# An antibody Fv against an RpiR family regulator

Our target was an RpiR family transcriptional regulator from Ligilactobacillus saerimneri, possibly just one domain of it.

Target sequence: MNDQNIINVIYSKLAGMRPTDQKIAQVLLEDPTRAVDFTISQLARLATVSDASVTRFCKSLALTGFHQLKIELAKAANDQTNYYQQVNADNIQKSIG

Starting Fv, with its heavy chain (HC) and light chain (LC) each numbered sequentially: VH: QVQLQQPGAELVKPGASVKLSCKASGYSFLFNIIHWVKQRPGHGLEWIGEIFVLIDLANYNEKIQKKATLTADKSSSTAFMQLSSLTSEDSAVYYCARHDVLIQRTVWGAGTTVTVSS VL: DILLTQSPAILSVSPGERVSFSCRASQSIDKFLHWYQQRTNGSPRLLIKYVNTLQSGIPSRFSGSGSGTDFTLSINSVESEDIANYYCQQRRDGPLTFGSGTKLEIK

A model of the two together, with the target as the first chain:
Amino acid sequence: MNDQNIINVIYSKLAGMRPTDQKIAQVLLEDPTRAVDFTISQLARLATVSDASVTRFCKSLALTGFHQLKIELAKAANDQTNYYQQVNADNIQKSIG
Amino acid sequence: QVQLQQPGAELVKPGASVKLSCKASGYSFLFNIIHWVKQRPGHGLEWIGEIFVLIDLANYNEKIQKKATLTADKSSSTAFMQLSSLTSEDSAVYYCARHDVLIQRTVWGAGTTVTVSS
Amino acid sequence: DILLTQSPAILSVSPGERVSFSCRASQSIDKFLHWYQQRTNGSPRLLIKYVNTLQSGIPSRFSGSGSGTDFTLSINSVESEDIANYYCQQRRDGPLTFGSGTKLEIK
């Protein structure tokens, strides 16, 4: 399986997404943790898109649907290791022991 | 050291416009959502809007009269808020805050005090 | 559309006392409530995310509780450096909103 964090996958594709997909992505990227508890209709309303648009967005990410997207967001929220946290931590934690 | 810098003060006349800057440093600006918040003397905090720097997409608080236009310049790592048709009600401190979407960390600027007077 | 109401507007306590700040949402925001501190002439500072997740560098005397519509920020032993305004904030639904704030004073 791909080990990439879904937040990183969404962000890497963001600039190339269709406008409807970008609307969905921005809601997720603003606070991925809140989206874990969304219904599909709540996400669609916040993004100003249809429920069907959310389903197509998920499939464009090679997910089966919204339920799988929520699972991947929950995994990403629990995995506090990502490139930018690690780079920032390395810069702060350079020390002589 | 300073991750988000704002000028301290701007004095403007009624009816004019002002462009407030918010300069980022220390880590990548592209992954930021830049929020703008207004605080009038004796009042609480009011969210104006945000801009997704990577795609230059601004969202505004639809519950308040639109006075602001948000932009970003990727090459200078600077976000801008232009306030138009200023009145005394626009005299306030304007904060920017940079939120990094990948590390989920937010840093606030020190604020710019805008004074609208004749 | 979500209104955050903070009470009381001013809390005045002696050093070392326990103090609690109340925030009420006009409709349920589940646990998507954050707390900020703003000292005089300072910018807002995030204390707590998601009701009870204490942020790095924030003293352990700060804590949060609640869910749904009723939320509480607590300081278990107030210190002079805690003199500030305290705001709750949400973005569960609608535009991002802040509460009206509660000012903490030391007697």

Every structure and outcome here was predicted by computation, and none has been tested at the bench.

## CDR-L3 and CDR-H2

Let's begin with LC R91Y. LC Arg91 formed a salt bridge with target Glu30 and a backbone hydrogen bond to target Arg34, whose like charge sat nearby. For this mutant, predicted affinity fell relative to its parent, the starting design. The tyrosine packed against Arg34 and the pose shifted. Losing the two polar links probably cost more than removing the repulsion saved, and we kept the arginine.

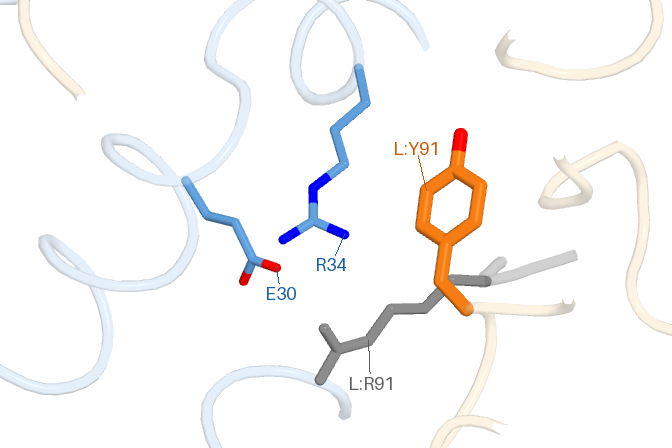
LC R91Y beside target Glu30 and Arg34, with the old side chain in gray, the new one in orange and target residues in blue. These views use one predicted model apiece and draw its polar contacts as dashes; the text goes by what most predictions agree on, which may be fewer bonds.

Next came HC A58V, at a CDR-H2 alanine with no steady hold on the target. This mutant gave a predicted gain in affinity and became the parent. The valine made no lasting contact either, so the contacts don't explain the gain.

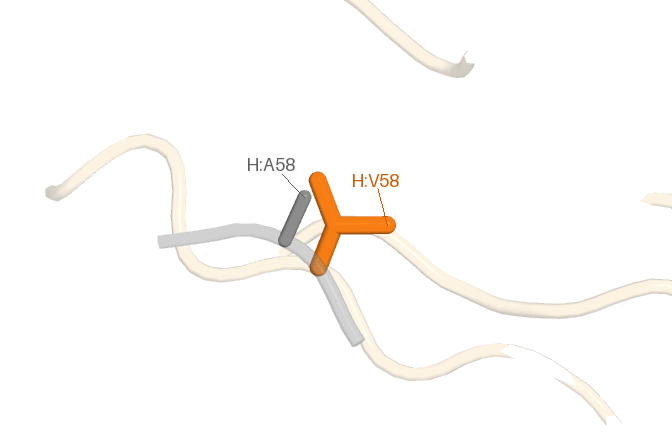
HC A58V, with no target residue near enough to draw.

LC R92Y replaced an arginine that lay against target Phe38. When it was modeled, the complex was destabilized, so the parent stayed. The tyrosine kept Phe38 and added a hydrogen bond to target Gln42, but the pose moved and HC Phe31 lost target Ala89, Ile92 and Gln93. A local gain may have been paid for elsewhere.

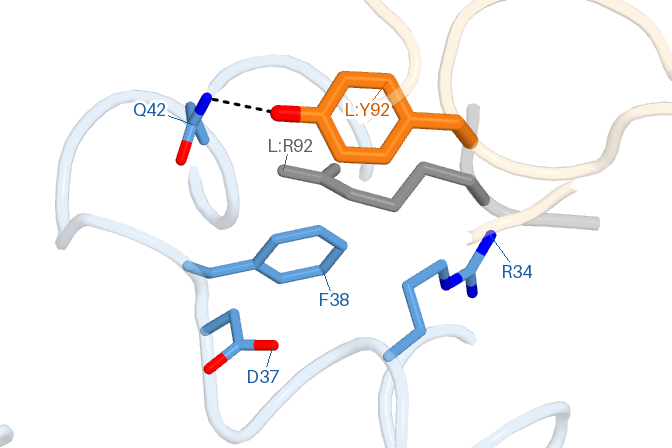
LC R92Y with target Arg34, Asp37, Phe38 and Gln42.

We then tried LC R92Y together with HC I55V and LC P95T. LC Arg92 touched target Phe38, HC Ile55 covered target Leu14, Ala15 and Gln22, and LC Pro95 had no steady contact. Binding rose sharply, per the model, and this triple mutant became the parent.

In its shifted pose, LC Tyr92 packed against target Arg45 and made a backbone hydrogen bond to it. HC Val55 kept Leu14 and Gln22, while LC Thr95 still had no steady partner. Target Gln26 gained a hydrogen bond from HC Glu50 and packing from HC Ile33. Notice that the same tyrosine had been unfavorable alone. The combination seems to have reseated the Fv, and no single mutation can take the credit.

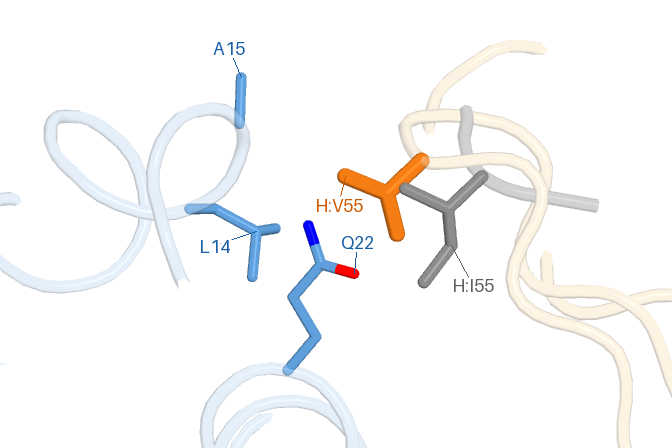
HC I55V with target Leu14, Ala15 and Gln22.

## Around target Gln26 and Arg34

HC E50V removed the glutamate that hydrogen-bonded to target Gln26 while sitting near the like charge of target Glu30. With this mutation, the binder was expected to bind far less tightly, and we dropped it. The valine found no steady contact, the pose shifted, and HC Ile33 also let go of Gln26. Valine cannot hydrogen-bond through its side chain, and that bond apparently mattered more than the repulsion.

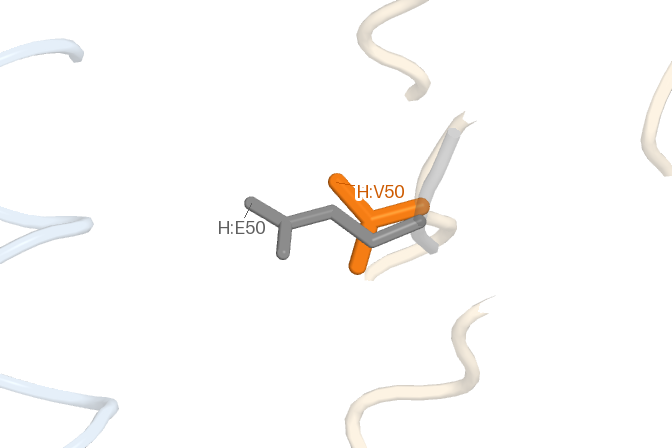
HC E50V, with the old binder laid onto the new pose and no target residue near enough to draw.

Another mutant combined HC V55A, LC T53Y and LC R91V. HC Val55 packed on target Leu14 and Gln22, LC Thr53 hydrogen-bonded to target Arg34, and LC Arg91 by now only grazed target Glu30 and Leu46. Predicted affinity fell far below the parent's, which we retained. The alanine lost its contacts, the tyrosine traded the hydrogen bond for packing on Arg34, and the new valine just brushed Leu46. HC Glu50 also lost Gln26 as the pose moved. Several of these losses could have contributed.

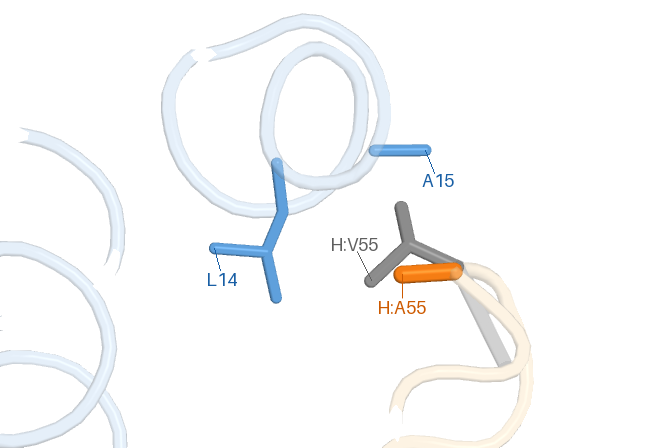
HC V55A with target Leu14 and Ala15, the old binder laid onto the new pose.

LC K31Q changed a lysine whose positive charge lay close to target Arg34. The prediction was for roughly equal affinity, and the parent stayed. The glutamine had no steady contact, which suggests that the repulsion had cost little, as can happen where solvent screens two charges.

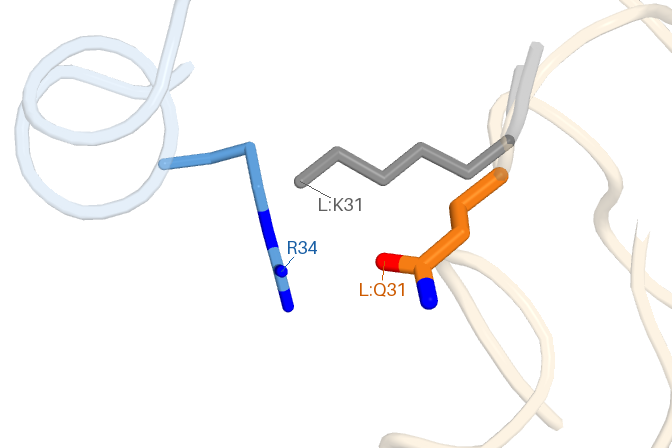
LC K31Q near target Arg34.

HC F52L altered a phenylalanine that spanned target Leu14, Gln26 and Leu29. In the model, the complex was strongly destabilized, so we kept the phenylalanine. Leucine reached Leu14 and Gln26 but not Leu29, and in the shifted pose both HC Ile33 and HC Glu50 lost Gln26. Being hydrophobic was evidently not enough; the breadth of the ring probably helped hold its neighbors in place.

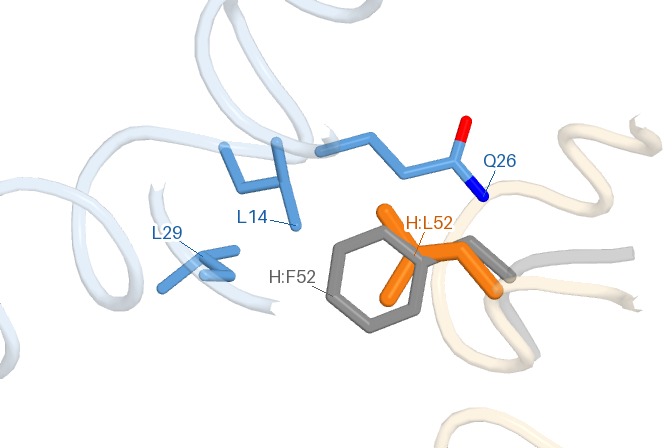
HC F52L with target Leu14, Gln26 and Leu29.

We also tried HC F52I with HC L54P and HC Q104R. Besides the three contacts of HC Phe52, this involved HC Leu54, resting on target Leu14, and HC Gln104, hydrogen-bonded to the backbone of target Leu29. Modeled binding dropped steeply, and the parent stood. The mutant could not be placed on the target with confidence, so there were no new contacts to read. Losing the ring was one plausible cause, though proline could also have distorted the loop.

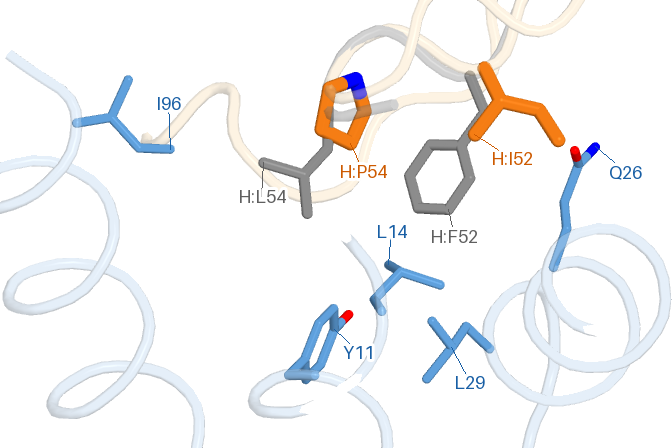
HC F52I and L54P laid onto the parent's pose, with target Tyr11, Leu14, Gln26, Leu29 and Ile96.

## The heavy-chain loops over target Tyr11 and Gln22

Now consider HC F31M, I33S and V101F together. HC Phe31 packed on target Tyr11, Ala89 and Ile92, HC Ile33 on target Gln26 and Glu30, and HC Val101 on target Tyr11 and Leu29. This mutant was expected to bind about as tightly as the parent, and was not carried forward. The methionine kept only Tyr11, the serine hydrogen-bonded to Gln26, and the new phenylalanine covered Gln26, Leu29 and Glu30. HC Phe52 lost Leu29, but the added ring may have made up for that.

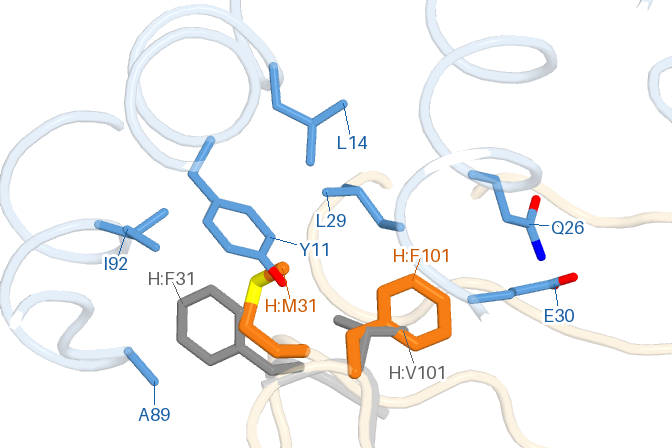
HC V101F and F31M with target Tyr11, Leu14, Gln26, Leu29, Glu30, Ala89 and Ile92.

The next mutant carried HC F52V, HC L57Y and LC D93E. HC Phe52 lay across target Leu14, Gln26 and Leu29, HC Leu57 against target Gln22 and Lys23, and LC Asp93 against target Arg45. Its predicted affinity fell far below that of the parent, which remained in place. No reliable pose emerged. That fitted a need for the ring at HC position 52, although three simultaneous changes could not prove it.

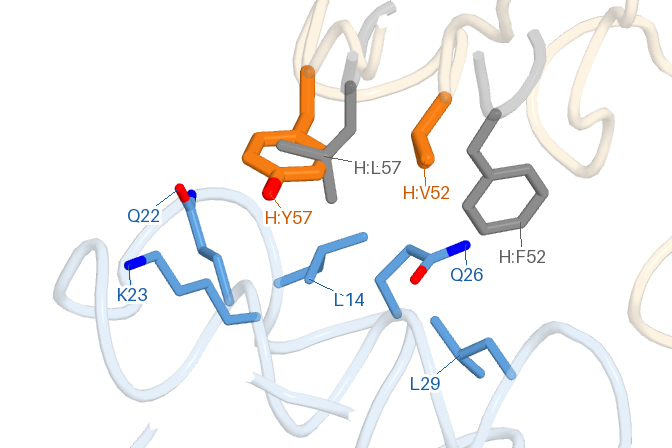
HC L57Y and F52V with target Leu14, Gln22, Lys23, Gln26 and Leu29.

HC L57Y was then modeled alone, replacing the leucine on target Gln22 and Lys23. It gave a large predicted loss of affinity, and we set it aside. The tyrosine packed on Gln22 and target Leu14 but left Lys23, and as the pose shifted HC Ile33 lost target Gln26. The larger ring probably could not fit without displacing the Fv. So this mutation might also have hurt the preceding triple mutant.

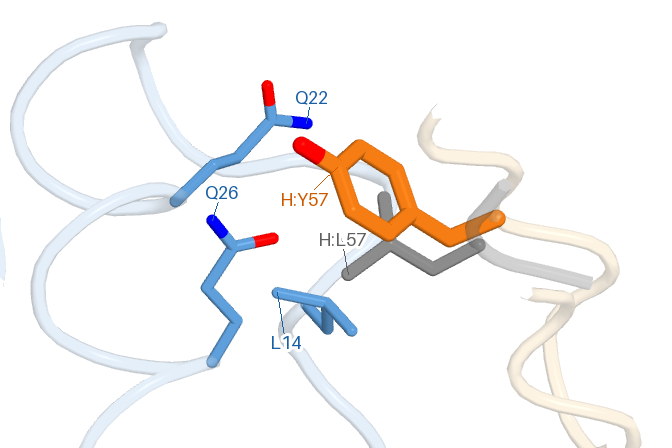
HC L57Y with target Leu14, Gln22 and Gln26, the old binder laid onto the new pose.

HC F31Y added a hydroxyl to the ring that touched target Tyr11, Ala89 and Ile92. The modeled complex was essentially unaffected, and the parent stayed. Like the earlier methionine, the tyrosine kept only Tyr11, and HC Leu30 lost target Gln93. Those contacts near the target's C-terminus therefore looked dispensable.

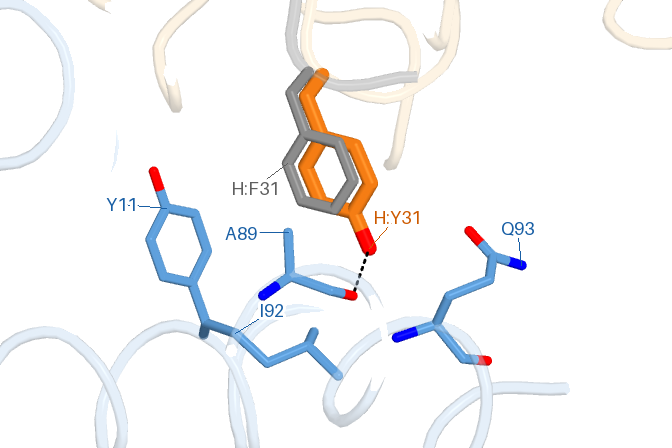
HC F31Y with target Tyr11, Ala89, Ile92 and Gln93.

We next tried HC F31L, HC Q104L and LC Y50K. HC Phe31 had those same three partners, HC Gln104 hydrogen-bonded to the backbone of target Leu29, and LC Tyr50 packed on target Arg34. Binding dropped heavily, per the model, leaving the parent unchanged.

HC Leu31 only skimmed Tyr11, and HC Leu104 exchanged the hydrogen bond for packing on target Pro32. LC Lys50 stayed on Arg34 and formed a salt bridge with target Asp37. The pose shifted, bringing another salt bridge, from LC Arg91 to target Glu30, but breaking the hydrogen bonds of LC Thr53 and LC Tyr92. The new ion pairs apparently could not repay the losses.

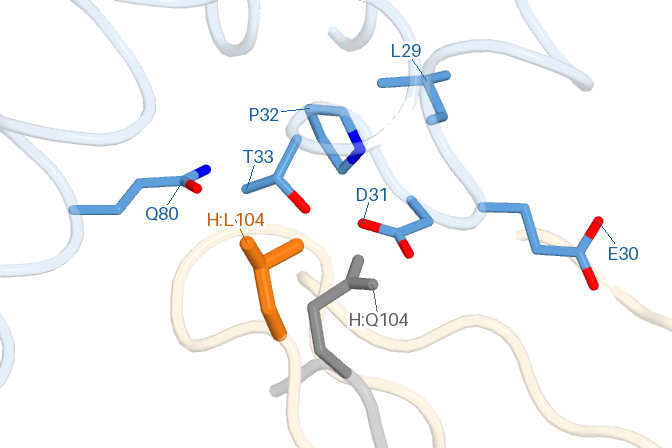
HC Q104L with target Leu29, Glu30, Asp31, Pro32, Thr33 and Gln80.

## The light chain near target Asp31 and Arg45

HC I103F, LC D30S and LC G94L came as one mutant. HC Ile103 had no steady contact, LC Asp30 formed a salt bridge with target Arg45, and LC Gly94 lightly touched target Arg45, Leu46 and Thr48. With these mutations, the binder was expected to bind much less tightly, and we did not keep them. The phenylalanine reached target Gln85, the serine only grazed target Asp37, and the leucine brushed Leu46 and Thr48 in an altered pose. The missing salt bridge was a likely contributor, though replacing a flexible glycine could also have mattered.

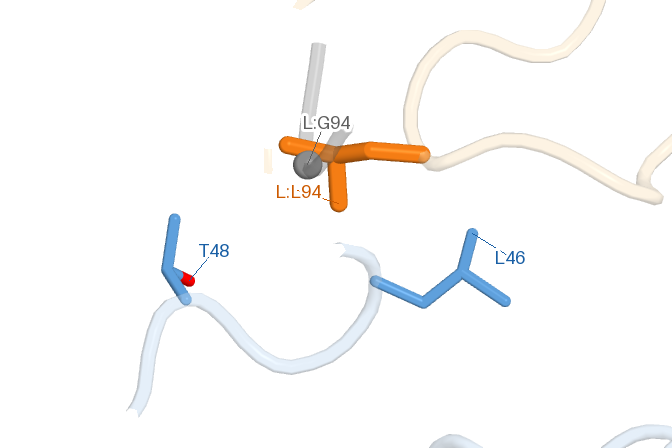
LC G94L with target Leu46 and Thr48.

HC I33N, LC K49N and LC R91N introduced three asparagines. HC Ile33 packed on target Gln26 and Glu30, the framework residue LC Lys49 formed a salt bridge with target Asp31, and LC Arg91 grazed target Glu30 and Leu46. Predicted affinity was far lower than the parent's, so the parent stayed. The model settled on no dependable pose. Removing two positive charges near this acidic pair may have hurt, but we could not separate that from the HC change.

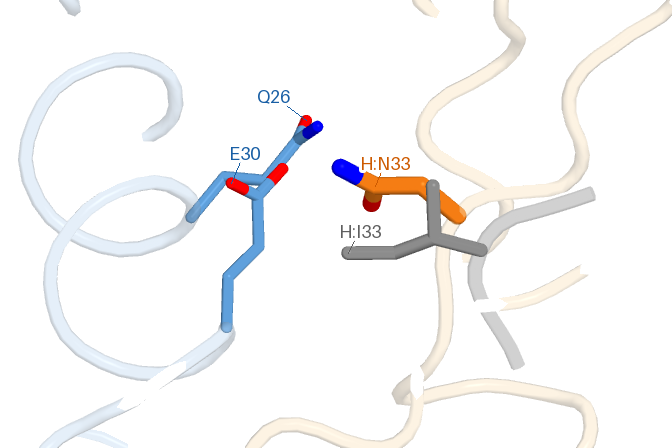
HC I33N laid onto the parent's pose, with target Gln26 and Glu30.

LC K31P returned to the lysine near target Arg34. The result was approximate parity in predicted affinity, and we kept the lysine. Proline made only a glancing contact with target Gln42. Since glutamine had been tolerated too, this side chain seemed to contribute little.

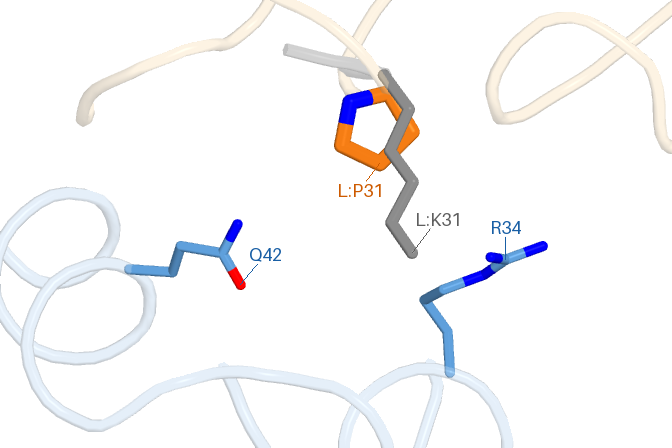
LC K31P with target Arg34 and Gln42.

Then came LC D30F, K49R and D93H. LC Asp30 paired with target Arg45, LC Asp93 packed against that same arginine, and LC Lys49 paired with target Asp31. When this mutant was modeled, the complex was greatly destabilized, and the parent was retained. LC Arg49 preserved the salt bridge, but the phenylalanine only brushed target Gln42, and the histidine hardly reached Arg45 and Leu46. The pose shifted, and HC Ile33 lost target Gln26. Stripping both acids from around Arg45 was a plausible cause, though neither was removed alone.

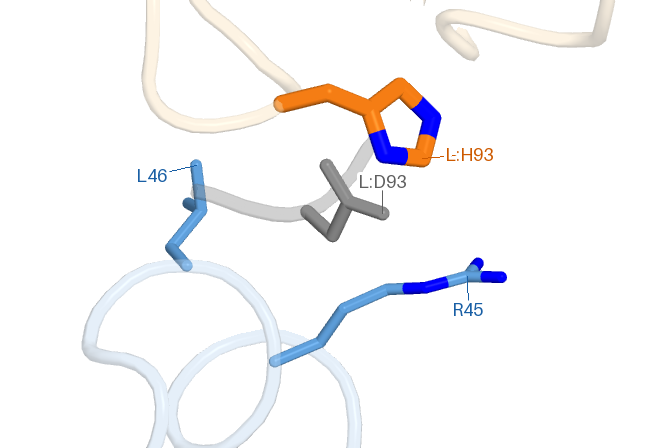
LC D93H with target Arg45 and Leu46.

## The whole interface

The best design carried HC I55V, HC A58V, LC R92Y and LC P95T. It was predicted to bind far better than the starting Fv, with a confidently modeled interface.

Its sequence was: VH: QVQLQQPGAELVKPGASVKLSCKASGYSFLFNIIHWVKQRPGHGLEWIGEIFVLVDLVNYNEKIQKKATLTADKSSSTAFMQLSSLTSEDSAVYYCARHDVLIQRTVWGAGTTVTVSS VL: DILLTQSPAILSVSPGERVSFSCRASQSIDKFLHWYQQRTNGSPRLLIKYVNTLQSGIPSRFSGSGSGTDFTLSINSVESEDIANYYCQQRYDGTLTFGSGTKLEIK

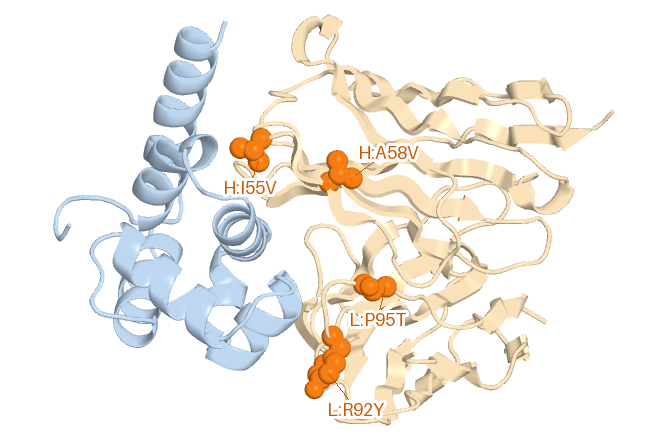
The whole final complex, with the target in pale blue, the binder in pale orange and the side chains that differ from the start as orange spheres.

So what did this target want? The predictions favored a heavy chain fitted closely around target Leu14, Gln22, Gln26 and Leu29. The clearest requirements, each backed by a single mutation, were an aromatic ring at HC Phe52, a hydrogen-bonding partner for Gln26 at HC Glu50, and a moderately sized aliphatic residue at HC Leu57. Valine at HC 58 was also favored, for reasons the contacts did not reveal.

On the light chain, they favored complementary charges: LC Asp30 and Asp93 by target Arg45, and a positive residue at LC 49 facing target Asp31. That evidence came only from combined mutations, as did the support for the hydrogen bonds of LC Thr53 and HC Gln104. LC Tyr92 was favored only in company with HC Val55 and LC Thr95, and arginine was preferred to tyrosine at LC 91 in the starting design.

There was room to vary LC 31, and HC 31 accepted side chains that still packed on target Tyr11. The predictions argued against shrinking HC Phe52, putting a bulky ring at HC 57, or giving up a hydrogen bond merely to relieve a nearby like charge. Above all, they favored keeping the hold on target Gln26, which loosened in many of the mutants predicted to bind worst.